# Shaping a minibinder for a Polaribacter SPOR domain

Our target is a SPOR domain-containing protein from Polaribacter, and the sequence may cover just one of its domains.

Here is the target: MKNFLFLIFMSFFFINTNSLSAQENENYLKVIAKSLPEQYLKSNSELFYTIQIGAFKNENKILDSVDNIVKTKENNLTKYRLGEFSTYEEAVEYKKMLLSVCNDAFIVPIKNGERIHIREALKLSAIL

And here is our starting binder, 79 residues long: MEEEERELRFGKEEEEEMLQMLRGGMGLDEVEFVVPPMTLEELKYFYEKLKKEYEKTKDENIKARLKIIQRAYNSKLNQ

Backbone model:
């Protein structure tokens, strides 16, 4: 009984997945990105997590205008990322907000400036 | 038979991130980043998940990702 209250809580998430117009998604993305706390704009940690929200052959004008956006060119793609979180759990919480407007958003771990695989990053974190 | 549908070696959070990476953006280099470390069981699992999505949507981008996963699966079988 008590443990199933969290499952009912998750039904709220389902209601919040209503389809939004492209203009409303753009506006919501800009609000979410602008509201990113300053402590998550730059990490001094060896390992941090960022959230990739897009990867395109050409630059994306909408994403170029998003506050706090980070652009990186890798493998002939322009990749757009938000935040530098010192823990996976902090990145997960921020990603939850982004998924309503960026369905394919995912967490990218960076160690010493280089992308590593998520399994490897989580193994390093689990040592603690 | 029931053991064939066993859970993946890593938790549901890792599973969800792997699935998001497989779909990601313009994404084929993202898929090629995540696929080589996968085991045969993981490749089969994610193939089936994406195949169901393809059957519902007929999305050509998902079809391209299925081909990459299938190639990796076949490659591991032949080693």
């Amino acid at each position: 009984m008590k443990n199933f209250l969290f499952l009912i809580f998750m039904s709220f998430f389902f209601i919040n997945t209503n389809s939004l117009s492209a203009q409303e998604n753009e506006n919501y993305l800009k609000v979410i990105a602008k509201s990113l706390p300053e402590q998550y704009l730059k990490s001094n940690s060896e390992l941090f997590y960022t959230i990739q929200i897009g990867a395109f052959k050409n630059e994306n004008k909408i994403l170029d205008s998003v506050d706090n956006i980070v652009k990186t060119k890798e493998n002939n793609l322009t990749k757009y990322r938000l935040g530098e979180f010192s823990t996976y759990e902090e990145a997960v919480e921020y990603k939850k907000m982004l998924l309503s407007v960026c369905n394919d958003a995912f967490i990218v771990p960076i160690k010493n400036g280089e992308r590593i695989h998520i399994r490897e990053a989580l193994k390093l974190s689990a040592i603690l | 038979m029931e053991e064939e549908e066993r859970e993946l070696r890593f938790g549901k959070e890792e599973e969800e991130e792997m699935l998001q990476m497989l779909r990601g953006g313009m994404g084929l280099d993202e898929v090629e980043f995540v696929v080589p470390p996968m085991t045969l069981e993981e490749l089969k699992y994610f193939y089936e998940k994406l195949k169901k999505e393809y059957e519902k949507t007929k999305d050509e981008n998902i079809k391209a990702r299925l081909k990459i996963i299938q190639r990796a699966y076949n490659s591991k079988l032949n080693q």

The site spans the target's helices (Tyr88, Lys95, Ile118, Arg119), strands (Gln52, Lys79, Phe106, Ile107) and loops (Asp104, Arg115, His117), mixing hydrophobic surface with charge. Every structure and binding effect you will meet is predicted, and none is measured.

Each design makes one or more swaps in the baseline, the best binder so far.

## 1. Glu14Gly

After Glu14Gly, the binder is predicted to lose affinity relative to the baseline. Glu14, in the binder's first helix, only grazes the target's Leu122, yet the variant has no reliable bound position. Glycine's tendency to loosen helices may be the reason. We keep the baseline.

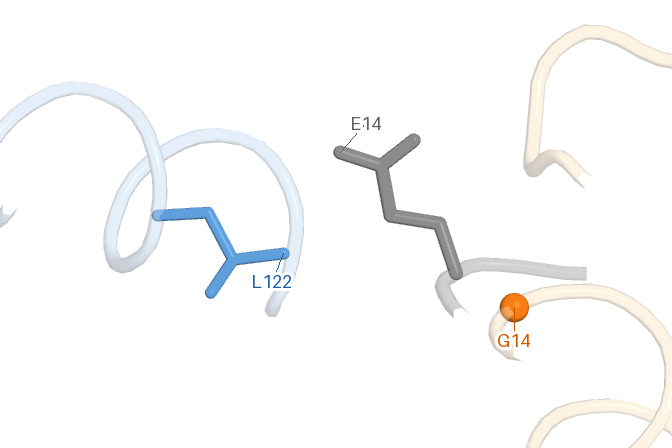
Glu14Gly beside the target's Leu122, with the old side chain gray, the new one orange and target residues blue. Here and below, any dashes link polar atoms that lie close in one sampled model; the discussion ignores those that don't recur across predictions.

## 2. Gln20His + Asp29Tyr + Val34Pro

For Gln20His + Asp29Tyr + Val34Pro, the affinity forecast is a decline. The binder's Gln20 rests on the target's Phe106, Asp29 engages its Asn75 and Lys79, and Val34 brushes its His117. Tyrosine removes a salt-bridging charge and proline could disturb the second helix, but with no clear placement we cannot apportion blame. All three are dropped.

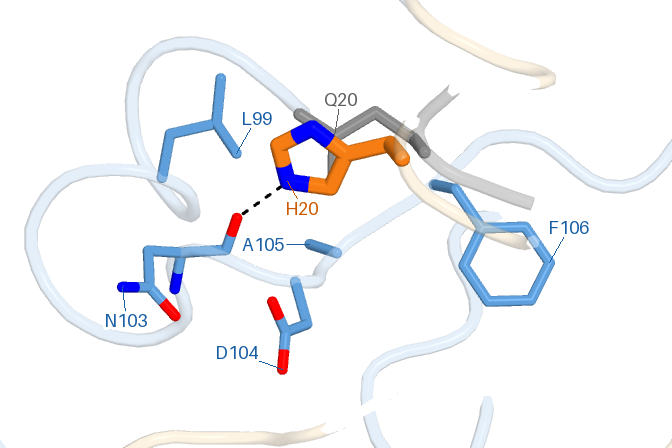
Gln20His near the target's Asn103, Asp104, Ala105 and Phe106.

## 3. Phe10Leu + Arg23Trp + Glu30Leu

If the binder acquires Phe10Leu + Arg23Trp + Glu30Leu, we expect a less stable complex. Its Phe10 and Arg23 make little or no contact, whereas Glu30 bonds with the target's Gln52, Lys79 and Arg115. Leucine cannot do that, making it the likeliest reason this design finds no convincing fit. The baseline stands.

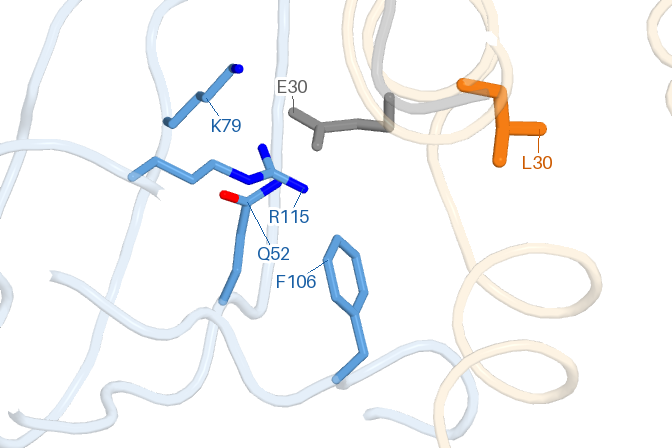
Glu30Leu among the target's Gln52, Lys79, Phe106 and Arg115.

## 4. Met18Trp

Now take Met18Trp: the predicted hold on the target is looser. Met18, in the binder's first helix, lies against the target's His117, and with tryptophan the placement becomes uncertain. Perhaps the double ring is too bulky here. Methionine stays.

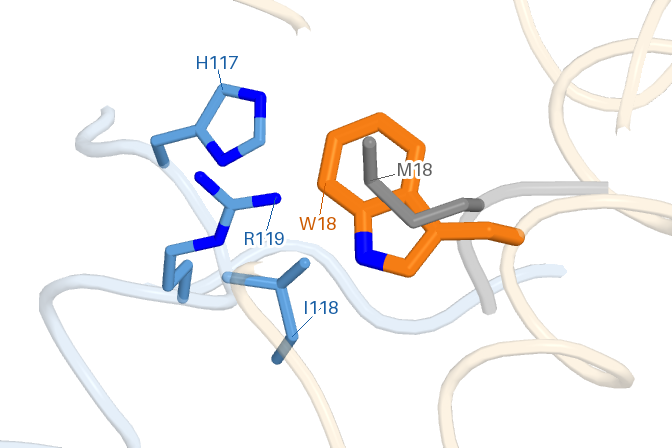
Met18Trp laid onto the earlier pose, by the target's His117, Ile118 and Arg119.

## 5. Glu17Trp + Phe33Glu

After Glu17Trp + Phe33Glu, computed affinity falls. The binder's Glu17 pairs with the target's Lys95 and hydrogen-bonds to its Ile107 backbone, while Phe33 covers the target's Arg115, Ile116 and His117. We have exchanged an acid for a ring and a ring for an acid, and either could explain why no dependable arrangement emerges. Neither is kept.

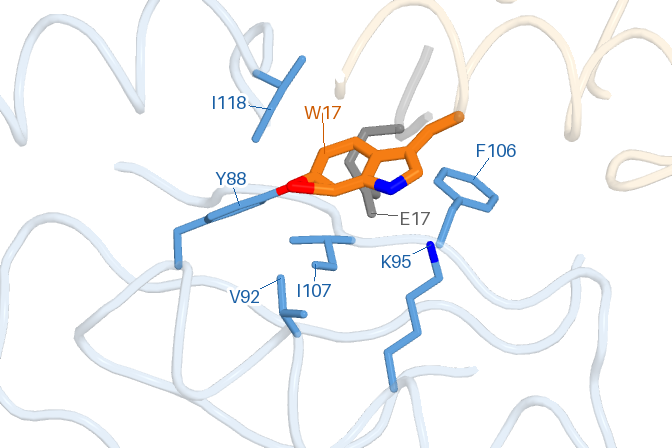
Glu17Trp near the target's Tyr88, Lys95, Ile107 and Ile118.

## 6. Glu42Tyr

For Glu42Tyr, the prediction is a step down from the baseline. Glu42 reaches from the binder's third helix to form a salt bridge with the target's Arg119. Neutral tyrosine cannot replace that pairing, which plausibly explains the poorly defined complex. We retain glutamate.

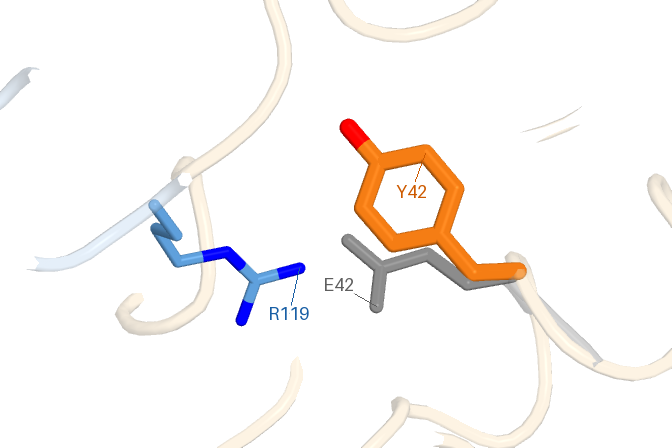
Glu42Tyr laid onto the earlier pose, beside the target's Arg119.

## 7. Met18Tyr + Gly25Ser + Pro36Ser

Give the binder Met18Tyr + Gly25Ser + Pro36Ser, and the modelled complex is more stable. Tyr18 leans on the target's Ile118, where methionine met His117. The binder's loop residue 25 goes from skimming the target's Asp104 to hydrogen-bonding with it through backbone and side chain. Ser36 adds a light touch on the target's His117.

So position 18 tolerates a ring smaller than tryptophan's, though we cannot credit any one swap. All three enter the baseline.

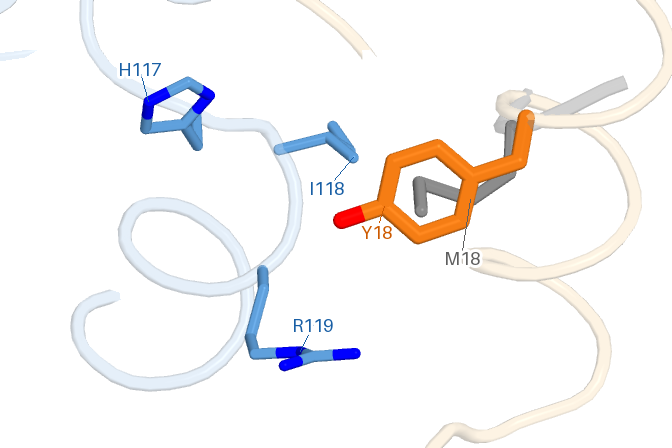
Met18Tyr beside the target's His117, Ile118 and Arg119.

## 8. Pro37Asp

With Pro37Asp, the predicted grip tightens. This second-helix position keeps its contact with the target's His117 and gains a salt bridge and a backbone hydrogen bond to Arg119. An acid suits that positive neighbor, and apparently outweighs a new like-charge approach between the binder's Asp29 and the target's Glu74. We carry it forward.

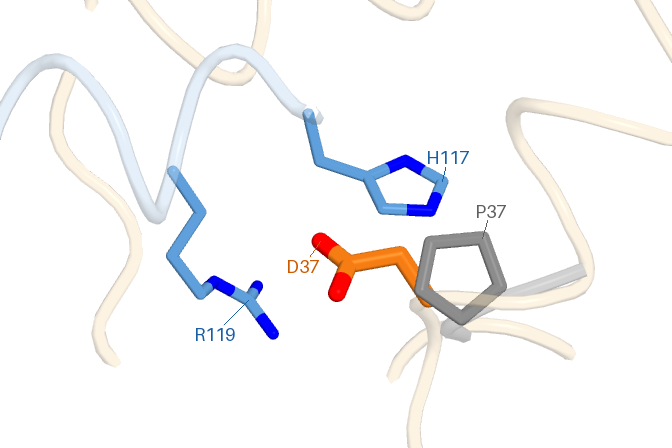
Pro37Asp with the target's His117 and Arg119.

## 9. Glu14Asn + Phe33Tyr

After Glu14Asn + Phe33Tyr, the binder is expected to lose a great deal of affinity. In this baseline, Glu14 forms a salt bridge with the target's Arg119. Asparagine gives up that charge and favors helices less, while tyrosine's hydroxyl may crowd the target's Arg115 to His117 stretch. No trustworthy placement remains to tell us which matters, and both are discarded.

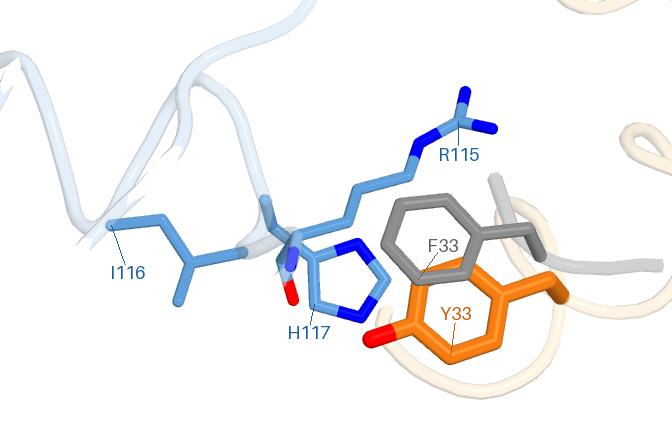
Phe33Tyr laid onto the earlier pose, against the target's Arg115, Ile116 and His117.

## 10. Val34Ala

For Val34Ala, the affinity forecast is an improvement. Neither side chain makes lasting contact with the target. Elsewhere, the binder's Glu17 gains a hydrogen bond to the target's Tyr88, while the binder's Ser25 loses its backbone bond to Asp104. The contacts offer no clear explanation, though alanine may suit the second helix better. It joins the baseline.

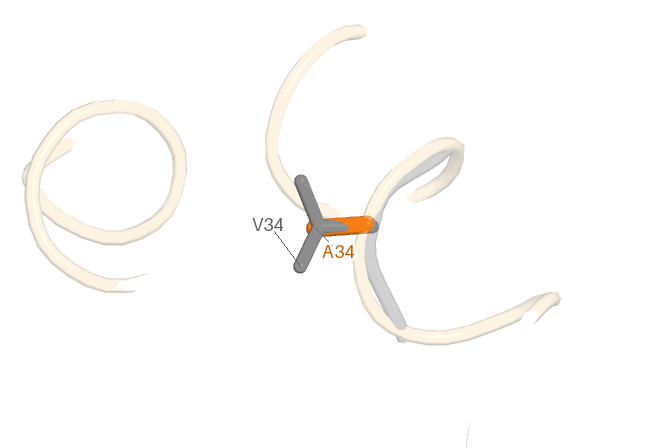
Val34Ala, with no target residue close enough to draw.

## 11. Glu16Asp + Ser25Gly

If the binder takes on Glu16Asp + Ser25Gly, we predict a more stable complex. Position 16 stays clear of the target. Returning to glycine at 25 gives up serine's side-chain hydrogen bond and packing with the target's Asp104, but restores the backbone bond. Flexibility may help this loop, although the swaps are not separated. We keep both.

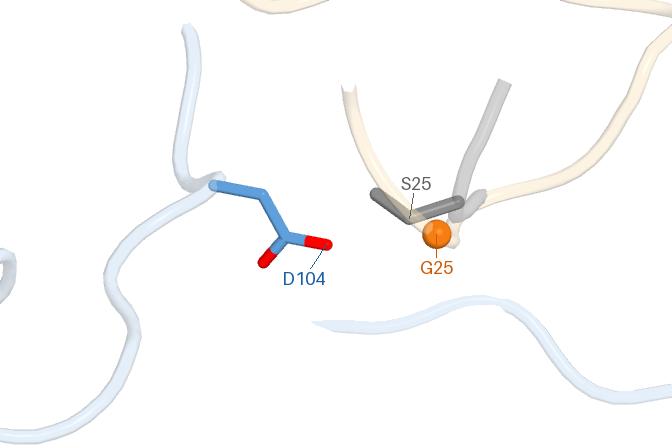
Ser25Gly beside the target's Asp104.

## 12. Phe10Asp + Glu42Trp

Next comes Phe10Asp + Glu42Trp, and the computed hold is far looser. The binder's Phe10 only grazes the target's Arg119, while Glu42 pairs with its charge. As with tyrosine at 42, the variant finds no secure position, and a new acid at 10 does not rescue it. The baseline is unchanged.

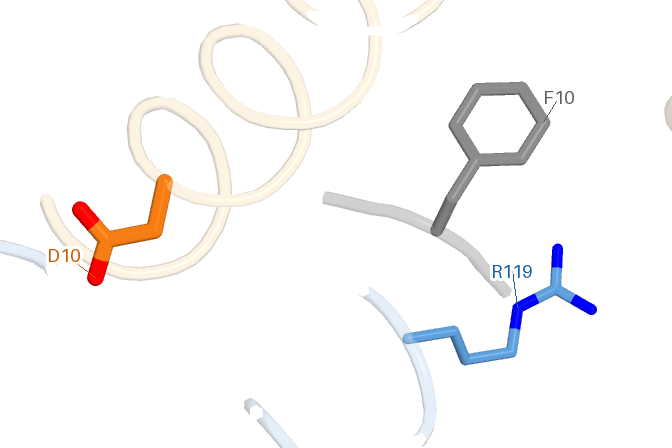
Phe10Asp laid onto the earlier pose, near the target's Arg119.

## 13. Arg9Gly + Glu14Ala

After Arg9Gly + Glu14Ala, predicted affinity rises. The binder's Arg9 has no lasting contact, but glycine in this loop makes a backbone hydrogen bond to the target's Arg119. Ala14 lightly touches the target's Ile118 and Leu122, where glutamate lay against Arg119 and Leu122. The binder's Glu13 gains a backbone bond to the target's Tyr88, while Ser36 loses a hydrogen bond to the target's His117.

Glutamate at 14 is therefore dispensable here, perhaps because alanine, unlike glycine or asparagine, supports the helix well. Both swaps go forward.

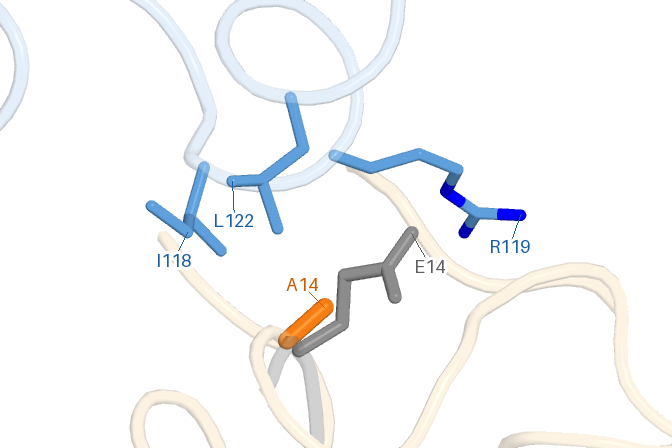
Glu14Ala near the target's Ile118, Arg119 and Leu122.

## 14. Glu30Pro + Phe33Met

For Glu30Pro + Phe33Met, the forecast is a steep decline in affinity. Proline removes the charge that meets the target's Lys79 and Arg115 and may bend the second helix. Methionine removes the flat ring lying on the target's Arg115, Ile116 and His117. Either could account for the uncertain placement, and we keep neither.

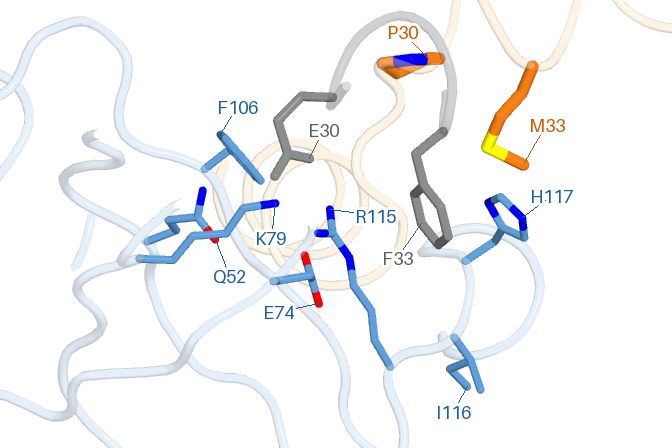
Glu30Pro + Phe33Met laid onto the earlier pose, near the target's Gln52, Lys79, Arg115 and His117.

## 15. Ala14Gly + Glu17Tyr

Should the binder acquire Ala14Gly + Glu17Tyr, the modelled complex is much less stable. Gly14 loses alanine's light contacts. Tyr17 still reaches the target's Ile107 and Ile118, but gives up the Lys95 salt bridge and the contacts with Tyr88. The binder's Gly9 and Glu13 lose their backbone bonds too, suggesting this whole end sits less securely. Both swaps are set aside.

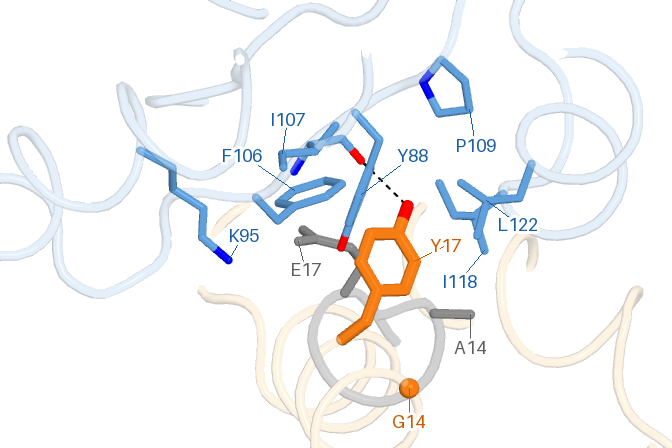
Ala14Gly + Glu17Tyr near the target's Tyr88, Lys95, Ile107, Ile118 and Leu122.

## 16. Glu30Tyr + Glu42Asp

Consider Glu30Tyr + Glu42Asp: the expected hold is much weaker, and no convincing fit emerges. Tyrosine relieves a like-charge approach to the target's Glu74, but cannot form salt bridges with Lys79 and Arg115. Aspartate at 42 keeps its charge, yet may be too short for the target's Arg119. Both glutamates stay.

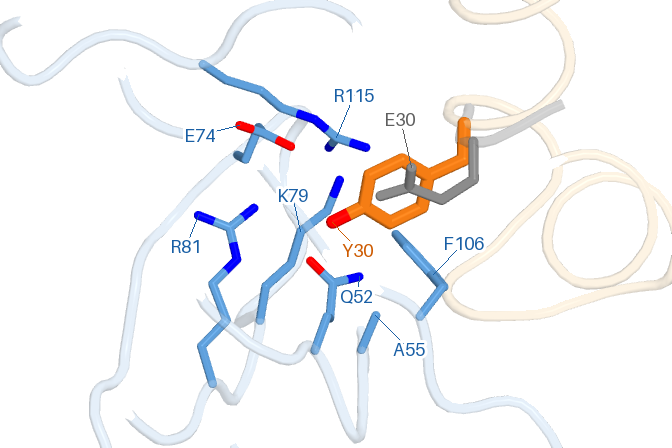
Glu30Tyr laid onto the earlier pose, among the target's Gln52, Glu74, Lys79 and Arg115.

## 17. Glu17Phe + Gln20Ile + Met21Leu

After Glu17Phe + Gln20Ile + Met21Leu, computed affinity drops sharply and the binder shifts. Phe17 lies on the target's Ile118 and Arg119, abandoning Tyr88, Lys95 and Ile107. Ile20 still meets the target's Phe106 but loses glutamine's hydrogen bonds to the Asn103 and Ala105 backbone, and Leu21 loses Phe106 altogether.

The binder's Glu13 leaves the target's Tyr88 for a salt bridge with Arg119, which evidently does not compensate. Polar groups seem to hold this helix in register, so we stay with the baseline.

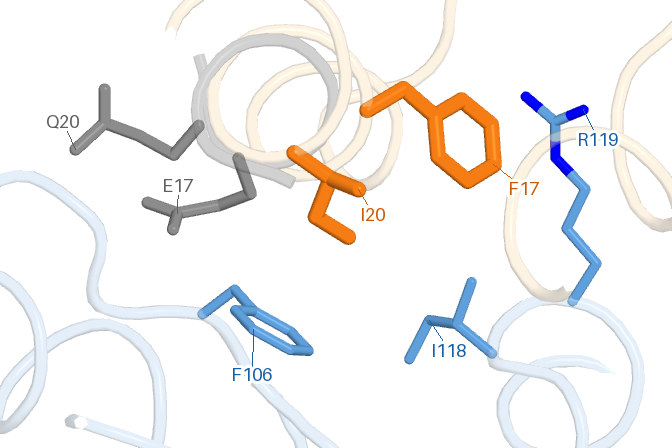
Glu17Phe + Gln20Ile, with the old binder laid onto the new pose, near the target's Phe106, Ile118 and Arg119.

## 18. Met26Gly

For Met26Gly, the prediction is a large decline. From the binder's loop, Met26 nestles against the target's Gln52, Ile53, Gly54, Ala55, Asp104 and Phe106. Glycine only skims this surface, and the binder's Gln20 also loses its packing against Asp104. With a single swap, we can reasonably infer that filling this space matters. Methionine stays.

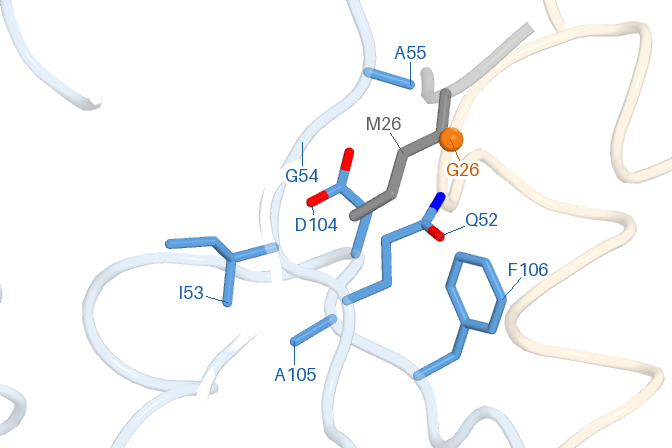
Met26Gly against the target's Gln52 to Ala55 strand, Asp104 and Phe106.

## What this target wants

Our best binder is design 13, predicted to bind far better than the start, with a confidently modelled interface. It carries Arg9Gly + Glu14Ala + Glu16Asp + Met18Tyr + Val34Ala + Pro36Ser + Pro37Asp.

Here is its sequence: MEEEERELGFGKEAEDEYLQMLRGGMGLDEVEFAVSDMTLEELKYFYEKLKKEYEKTKDENIKARLKIIQRAYNSKLNQ

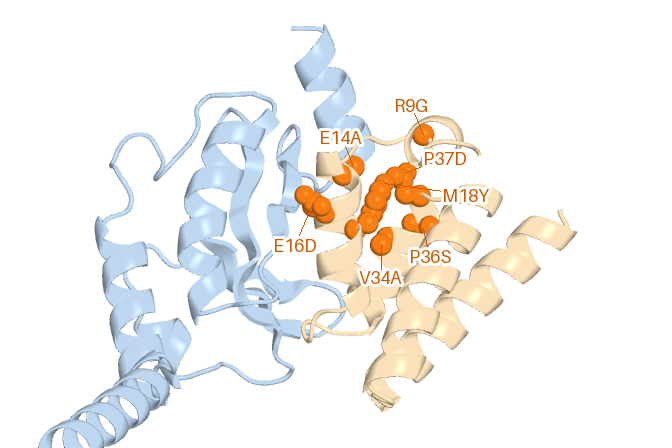
The final complex, with the target pale blue, the binder pale orange and side chains that differ from the start as orange spheres.

The predictions favor acids facing the target's positive charges: the binder's Glu17 at Lys95, Asp29 and Glu30 at Lys79, Glu30 also at Arg115, and Asp37 and Glu42 at Arg119. Single swaps support positions 37 and 42, while the others rest on combined changes.

Between these, they favor hydrophobic packing, most clearly the binder's long, flexible Met26 against the target's Gln52 to Ala55 strand. The binder's Tyr18 on Ile118, Met21 on Phe106 and Phe33 on Arg115 to His117 fill out that surface, and its Gln20 bonds to the target's backbone. Small residues suit other spots on the binder: glycine in the loops at 9 and 25, alanine in the helices at 14 and 34.

Finally, the predictions argue against trading those acids for rings or other hydrophobic side chains, replacing Phe33, or putting tryptophan at 18, glycine at 14 or 26, or proline at 30 or 34.